# Editing a nanobody against a Campylobacterota cytochrome c

Target, cytochrome c from Campylobacterota: MIKSLGIIIAATAILSANENPKGVEGLSKETRALLADEMKHIEKGMHHIFSSIVKGEYEEISKTATDIHNSFIFAQSLTETQRAELKANLPQGFIDLDRSFHAAAAKLSEAAEFEDKAAVEENFSTMTGLCVQCHSTYAAQRFHAFSEQ

Starting nanobody: QVQLVESGGGLVQPGGSLRLSCAASGFTLSTYHMGWFRQDPGKEREFVAALSASGGYIAYADSVKGRFTISRDNAKNTLYLQMNNPKPEDTAVYYCARNRRGRSVSRVSAYIYWGQGTQVTVSS

Here is the predicted structure of the unmutated complex.
């Protein structure tokens, strides 16, 4: 028995497990633009963190990782309509990966403040892997290399 | 009101031990990085130890590593510095401080709120 119950029974007596059928494609143009801006911000931040790691610039790592953590789209001041749209269209797995990514960013910032070289490298690697996992699972149409392999 | 009150200082023999306490009020201690610093008269404050909010990271100044231990008791909202095998060079006023985030925990500028300090004197 599926523990997640389907909510929509309007046309039939059959309960069904309902996944978000549209994903990113089901978001309004405005909401997709917010997500795209978040992805651009994260990409710029990840480049800066890499550069800062190889230069040993721990304060820059910490500042940038904190900025990524605070840019978490679900923590932004969204309208109720936008929040409802995200919840209705994004699969729970997408939301979980996003939470894990921003949690790793917080851990990276803490590790950098304590100048823990090994933990900085480990958490940066975790963040990279979460980018790949999310893109390969939920954005293969945008990132075609994942759909062919 | 954010307050930090150090206690437990005093005279200690070389090779003995002493435990400093920092009672925090006006905030939950475990939600902030916390540090211990020390200061000789006329000199800059010197980093001693820091404990992360998560409890997962601890840093020590090289001069005290292996001898001092930072810890906390969240139920008592109190930070500790256990000073084992103190040396005459450890004589100073000891301060606890709350971190503002975003800088290395060993920097004085990473801290905004400070206690009044407690004197530790290690006999020579």
């Amino acid at each position: 028995m599926i523990k997640s119950l389907g909510i929509i029974i309007a046309a039939t007596a059959i309960l069904s497990a309902n996944e978000n059928p549209k994903g990113v494609e089901g978001l309004s143009k405005e909401t997709r633009a917010l997500l795209a801006d978040e992805m651009k911000h994260i990409e710029k931040g990840m480049h800066h963190i890499f550069s800062s790691i190889v230069k040993g610039e721990y304060e820059e790592i910490s500042k940038t990782a904190t900025d990524i953590h605070n840019s978490f789209i679900f923590a932004q001041s969204l309208t109720e309509t936008q929040r409802a749209e995200l919840k209705a269209n994004l699969p729970q797995g997408f939301i979980d990966l996003d939470r894990s990514f921003h949690a790793a960013a917080a851990k990276l910032s803490e590790a950098a403040e304590f100048e823990d070289k090994a933990a900085v490298e480990e958490n940066f690697s975790t963040m990279t892997g979460l980018c790949v996992q999310c893109h390969s699972t939920y954005a293969a149409q945008r990132f075609h290399a994942f759909s062919e392999q | 009101q954010v307050q930090l009150v150090e206690s437990g200082g005093g005279l200690v023999q070389p090779g003995g031990s002493l435990r400093l306490s920092c009672a925090a009020s006006g905030f939950t201690l475990s939600t902030y990085h916390m540090g211990w610093f020390r200061q000789d008269p006329g000199k800059e404050r010197e980093f001693v130890a820091a404990l992360s909010a998560s409890g997962g990271y601890i840093a020590y100044a090289d001069s005290v590593k292996g001898r001092f231990t930072i810890s906390r008791d969240n139920a008592k909202n109190t930070l500790y510095l256990q000073m084992n095998n103190p040396k005459p060079e450890d004589t100073a006023v000891y301060y606890c401080a709350r971190n503002r985030r975003g800088r290395s925990v060993s920097r004085v500028s990473a801290y905004i709120y400070w206690g009044q300090g407690t004197q530790v004197t290690v006999s020579s």

The site is mostly helical. The nanobody's CDR2 covers the target's Glu110 and Phe114, CDR3 runs past Glu59, Glu113 and Glu115, and CDR1 contributes one histidine. Numbering is sequential along each chain, with no antibody scheme applied.

All structures and binding effects here are model predictions, not experimental findings. Each variant is built on the best design so far, called the reference, and compared with it.

## The CDRs around the target's Glu59 and Glu113

The first variant is Leu51→Ile + Arg103→Phe. Leu51 grazes the target's Phe114, and Arg103 rests against its Glu59. With these edits, the complex is predicted to form about as readily, so neither is kept. Ile51 remains peripheral, while Phe103 touches the target's Glu59 and Lys63. Binder Ser104 trades a hydrogen bond to Glu115 for a backbone bond to Glu59, so gains and losses may cancel.

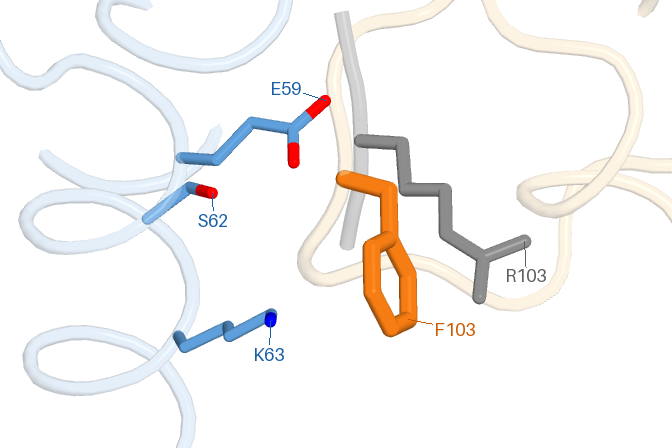
Arg103→Phe near target Glu59, Ser62 and Lys63, with the old side chain gray, the new one orange and target residues blue. Throughout, dashed lines are the polar contacts of just the one model drawn; some don't hold up in repeat predictions, and the text doesn't count them.

His33→Thr changes a residue that packs against the target's Glu110 and Phe114 and hydrogen-bonds to Glu113. For binding, the edit is predicted to be roughly neutral, and the reference stands. Threonine keeps the Glu113 bond and Phe114 contact, suggesting that a ring is unnecessary here. Binder Ala53 gains a backbone bond to Glu110, while Arg101 loses its salt bridge to Glu113 and Ser104 its bond to Glu115.

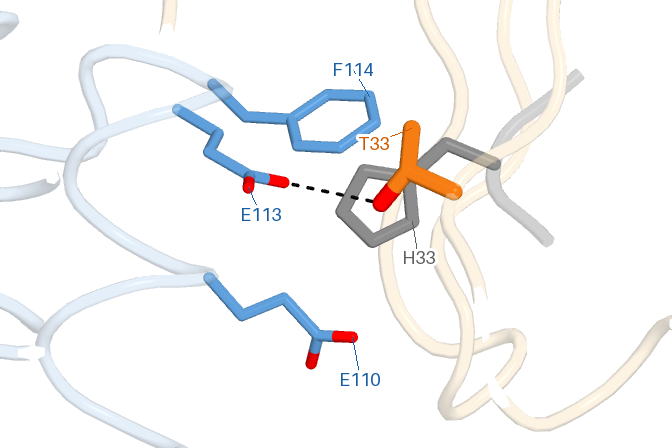
His33→Thr with target Glu110, Glu113 and Phe114.

Arg101→Tyr replaces the arginine that pairs with the target's Glu113. In terms of predicted binding, this is a step backward, and it is dropped. The model finds no reliable placement for the binder. The previous variant lost the same salt bridge at no net cost, so the large, rigid ring may be the trouble.

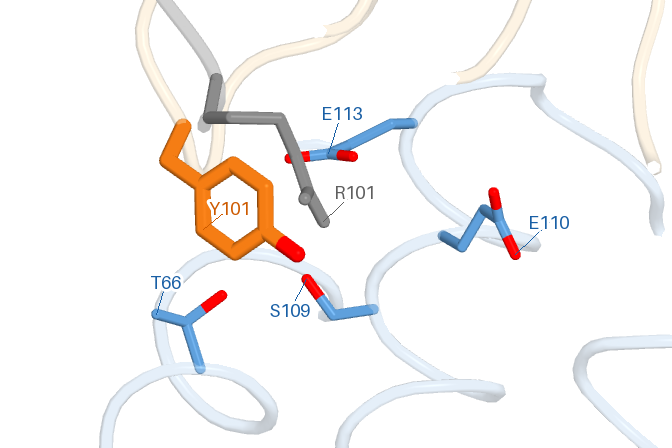
Arg101→Tyr with target Thr66, Ser109, Glu110 and Glu113.

His33→Thr + Gly102→Asn pairs the earlier CDR1 edit with one at a glycine whose backbone bonds to the target's Glu113. One would expect this variant to bind more tightly, and it becomes the reference. Asn102 keeps that bond, adds hydrogen bonds to the target's Ser62, Thr66 and Ser109, and packs against Ser62 and Lys63. Binder Arg101 again loses its salt bridge. Since Thr33 alone was neutral, asparagine probably supplies the gain: its amide both donates and accepts hydrogen bonds, which suits a cluster of hydroxyls.

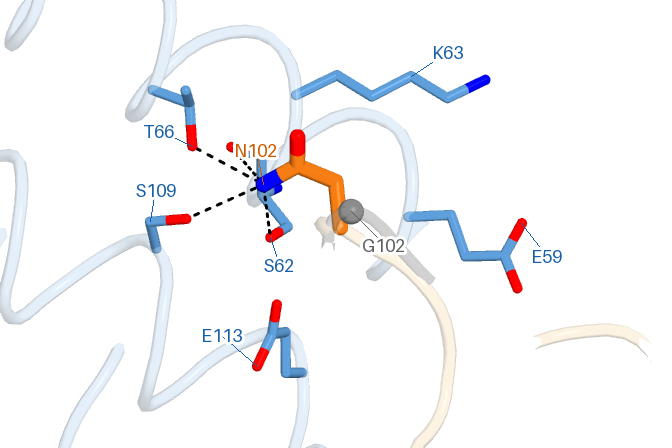
Gly102→Asn with target Glu59, Ser62, Lys63, Thr66, Ser109 and Glu113.

Ile58→Met + Asn102→Ser alters a residue that only brushes the target's Phe114, along with the asparagine bonded to those hydroxyls. Under these edits, predicted affinity falls sharply, and both are discarded. Met58 stays marginal, and Ser102 retains only a contact with the target's Lys63. Serine is plausibly too short to span the cluster, though the two edits are not separated.

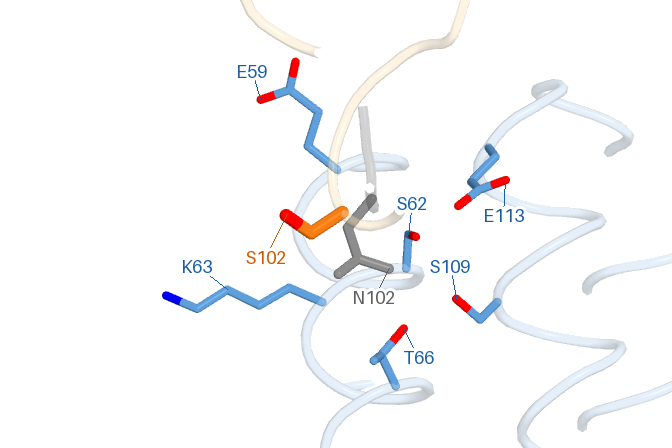
Asn102→Ser with target Glu59, Ser62, Lys63, Thr66, Ser109 and Glu113.

## CDR2 and the surface around the target's Phe114

In Thr33→Asn + Ser52→Ile + Tyr57→Asn, all three original residues touch the target's Phe114. Thr33 also bonds to Glu113, Ser52 bonds to Glu110, and Tyr57 lies across Glu110, Ala111 and Asp116. According to the prediction, this makes the binder far worse at holding the target, so the reference stays. No dependable pose emerges. Losing a hydroxyl and an aromatic ring could both hurt, but no single edit can be blamed.

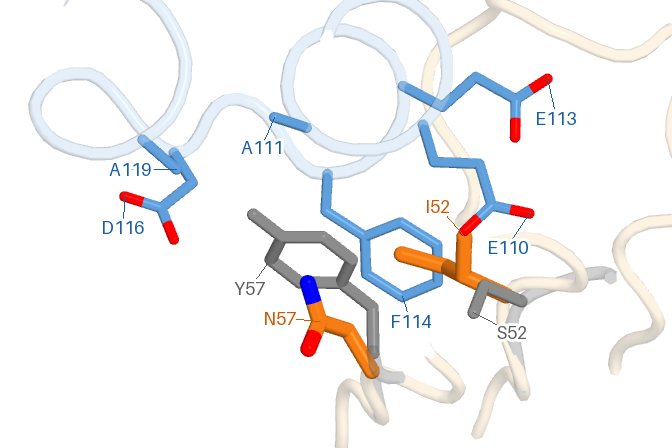
Tyr57→Asn and Ser52→Ile, laid onto the reference pose, with target Glu110, Ala111, Glu113, Phe114, Asp116 and Ala119.

Tyr57→Phe removes just the hydroxyl from the ring covering the target's Glu110, Ala111, Phe114 and Asp116. With this edit, the complex is predicted to form more readily, and Phe57 is carried forward. It keeps those contacts and reaches the target's Ala119, while binder Ser52 packs against Glu110. The hydroxyl had no hydrogen bond to the target, so a fully nonpolar ring may sit more comfortably on this patch.

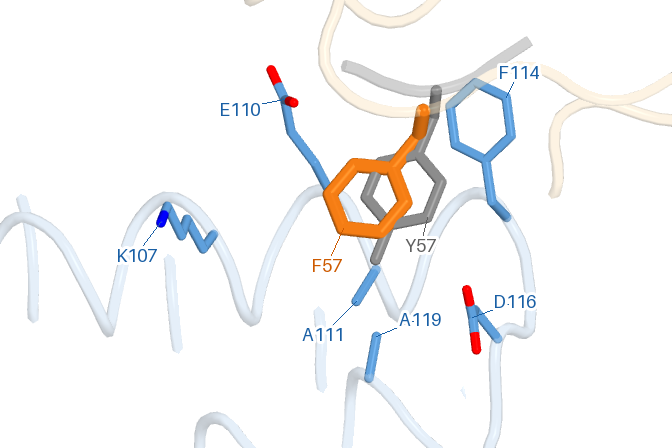
Tyr57→Phe with target Lys107, Glu110, Ala111, Phe114, Asp116 and Ala119.

Ala50→Phe enlarges a side chain that sits against the target's Phe114. For binding, this is predicted to be strongly detrimental, and alanine stays. The binder no longer settles into a convincing pose. Most likely, the space beside the target's ring fits a methyl group but not a second ring.

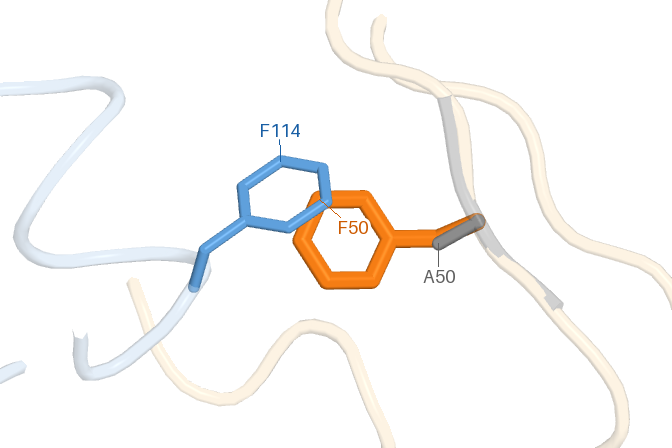
Ala50→Phe, laid onto the reference pose, with target Phe114.

Gly56→Glu adds an acid at a position with no steady target contact. In terms of predicted binding, it is neither a gain nor a loss, and it is not kept. Glu56 does form a salt bridge with the target's Lys107. At the edge of an interface, such a pair may only repay the cost of shedding water.

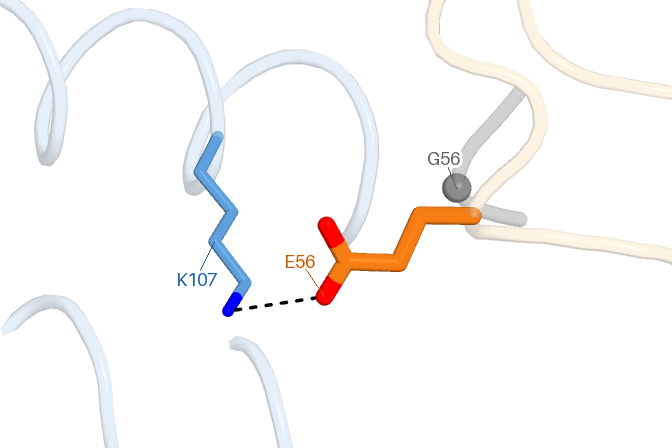
Gly56→Glu with target Lys107.

## CDR3 and CDR2 across the site

Asn102→Met replaces the amide bonded to the target's Ser62, Thr66 and Ser109. One would expect this variant to bind more weakly, and asparagine is retained. Methionine packs against the target's Ser62, Lys63 and Thr66 and keeps the backbone bond to Glu113, but makes no side-chain hydrogen bonds. Filling the space is apparently no substitute for pairing with the hydroxyls.

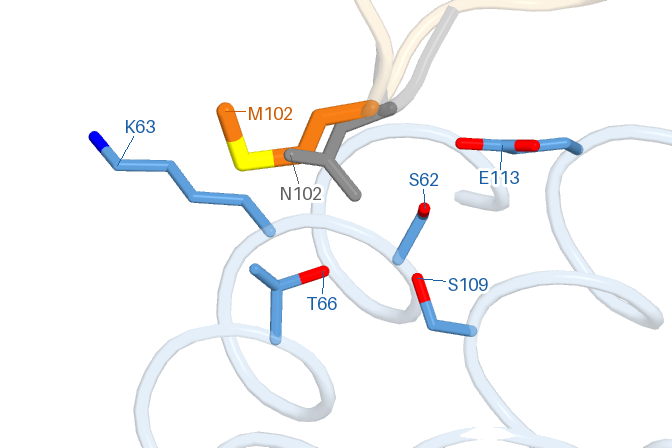
Asn102→Met with target Ser62, Lys63, Thr66, Ser109 and Glu113.

Next comes Asn99→His + Arg103→Leu + Arg107→Lys. Asn99 hardly reaches the target's Glu113, Arg103 leans on Glu59, and Arg107 forms a salt bridge with Glu59. Under these edits, predicted affinity barely moves, and the reference is unchanged. His99 packs against Glu113, and Leu103 and the binder's Lys107 preserve the Glu59 contacts. Binder Thr33 loses its bond to Glu113 and Asn102 its bond to the Ser62 backbone, perhaps offsetting the added packing.

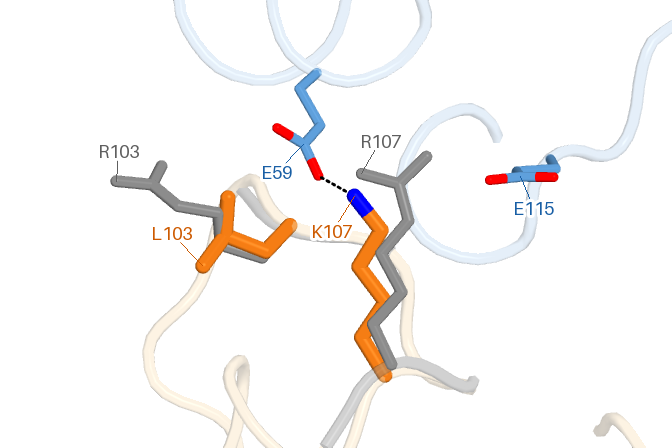
Arg103→Leu and Arg107→Lys with target Glu59 and Glu115.

Asn99→His + Ser106→Phe + Arg107→Lys repeats two of those edits and changes Ser106, which has no consistent target contact. According to the prediction, this makes the binder better at holding the target, and all three edits enter the reference. Positions 99 and 107 behave as in the previous variant, and the same hydrogen bonds are lost, but Phe106 now packs against the target's Phe114 and Glu115. That extra nonpolar cover is the likeliest source of the gain, although Phe106 is never tested alone.

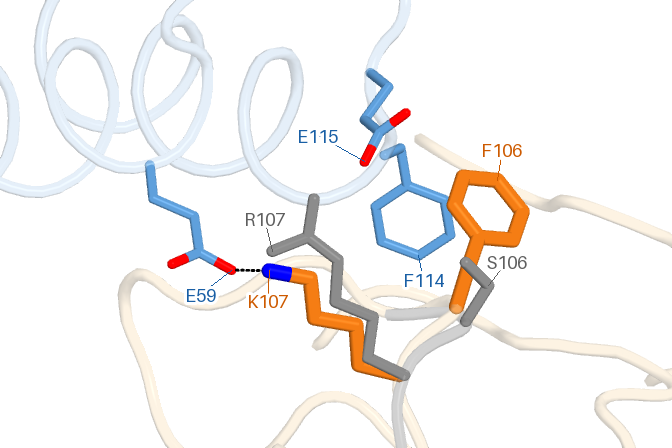
Ser106→Phe and Arg107→Lys with target Glu59, Phe114 and Glu115.

Ala50→Leu + Ser52→Leu changes two small residues touching the target's Phe114, with Ser52 also bonded to Glu110. With these edits, the complex is predicted to form far less readily, and neither is kept. The model cannot place the binder with confidence. Crowding would fit the earlier results at both positions, and leucine also cannot replace serine's hydrogen bond.

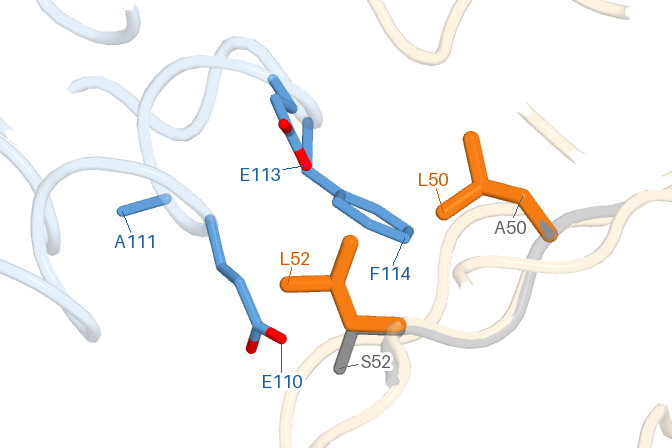
Ser52→Leu and Ala50→Leu, laid onto the reference pose, with target Glu110, Ala111, Glu113 and Phe114.

Phe57→Tyr + Asn102→Trp + Ser104→Arg edits the ring spanning the target's Lys107 to Ala119, the amide in the hydroxyl cluster, and a serine bonded to Glu59 and Glu115. For binding, the combination is predicted to be highly detrimental, and it is dropped. Arg104 gains a salt bridge to the target's Glu115, but Trp102 makes none of the hydroxyl bonds and Tyr57 misses the target's Lys107. Binder Ser52 loses its Glu110 bond, and binder Arg103 and Lys107 lose Glu59. The edits at 57 and 102 both give up earlier gains, so the cost may be shared.

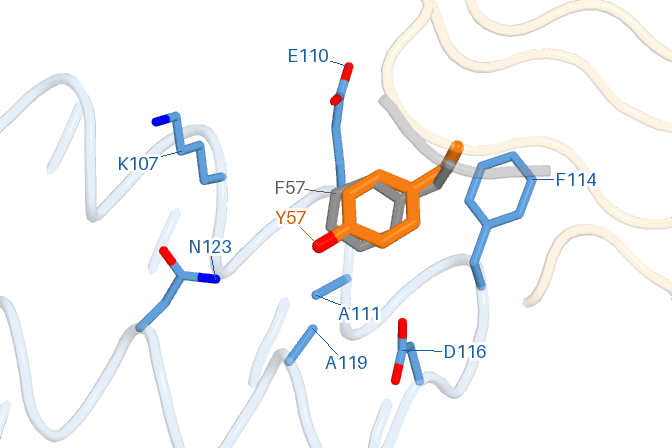
Phe57→Tyr with target Lys107, Glu110, Ala111, Phe114, Asp116, Ala119 and Asn123.

Arg101→His changes a residue that now only skims the target's Glu113. In terms of predicted binding, it is level with the reference, so arginine stays. Histidine makes equally little contact, suggesting that this position contributes little here and tolerates a smaller ring than tyrosine's.

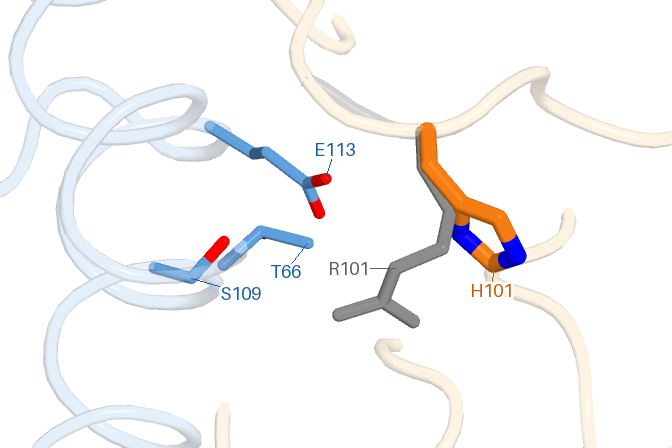
Arg101→His with target Thr66, Ser109 and Glu113.

## What this target wants from a binder

The best design carries His33→Thr + Tyr57→Phe + Asn99→His + Gly102→Asn + Ser106→Phe + Arg107→Lys. It is predicted to bind far better than the start, with a confidently modelled interface.

Final sequence: QVQLVESGGGLVQPGGSLRLSCAASGFTLSTYTMGWFRQDPGKEREFVAALSASGGFIAYADSVKGRFTISRDNAKNTLYLQMNNPKPEDTAVYYCARHRRNRSVFKVSAYIYWGQGTQVTVSS

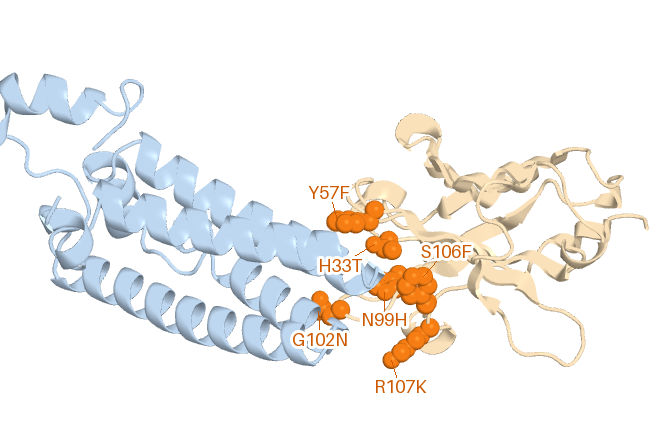
The final complex, with the target pale blue, the binder pale orange and side chains that differ from the start as orange spheres.

The predictions favor enclosing the target's Phe114 with phenylalanines at binder positions 57 and probably 106, supported by Val105 and the small Thr33, Ala50, Ser52 and Ala59. They favor asparagine at 102, facing the target's Ser62, Thr66 and Ser109. The best model also holds the target's Glu110 through binder Ser52, Ala53 and Ser54, its Glu113 through the backbone at 102 and 105, and its Glu59 and Glu115 through Ser104. Either arginine or lysine at binder position 107 can pair with Glu59.

The predictions disfavor bulk at 50, probably also at 52, tyrosine at 101, and giving up the amide at 102. Binder positions 51, 56 and 103 appear more forgiving, and an extra salt bridge at the rim brings no predicted gain by itself.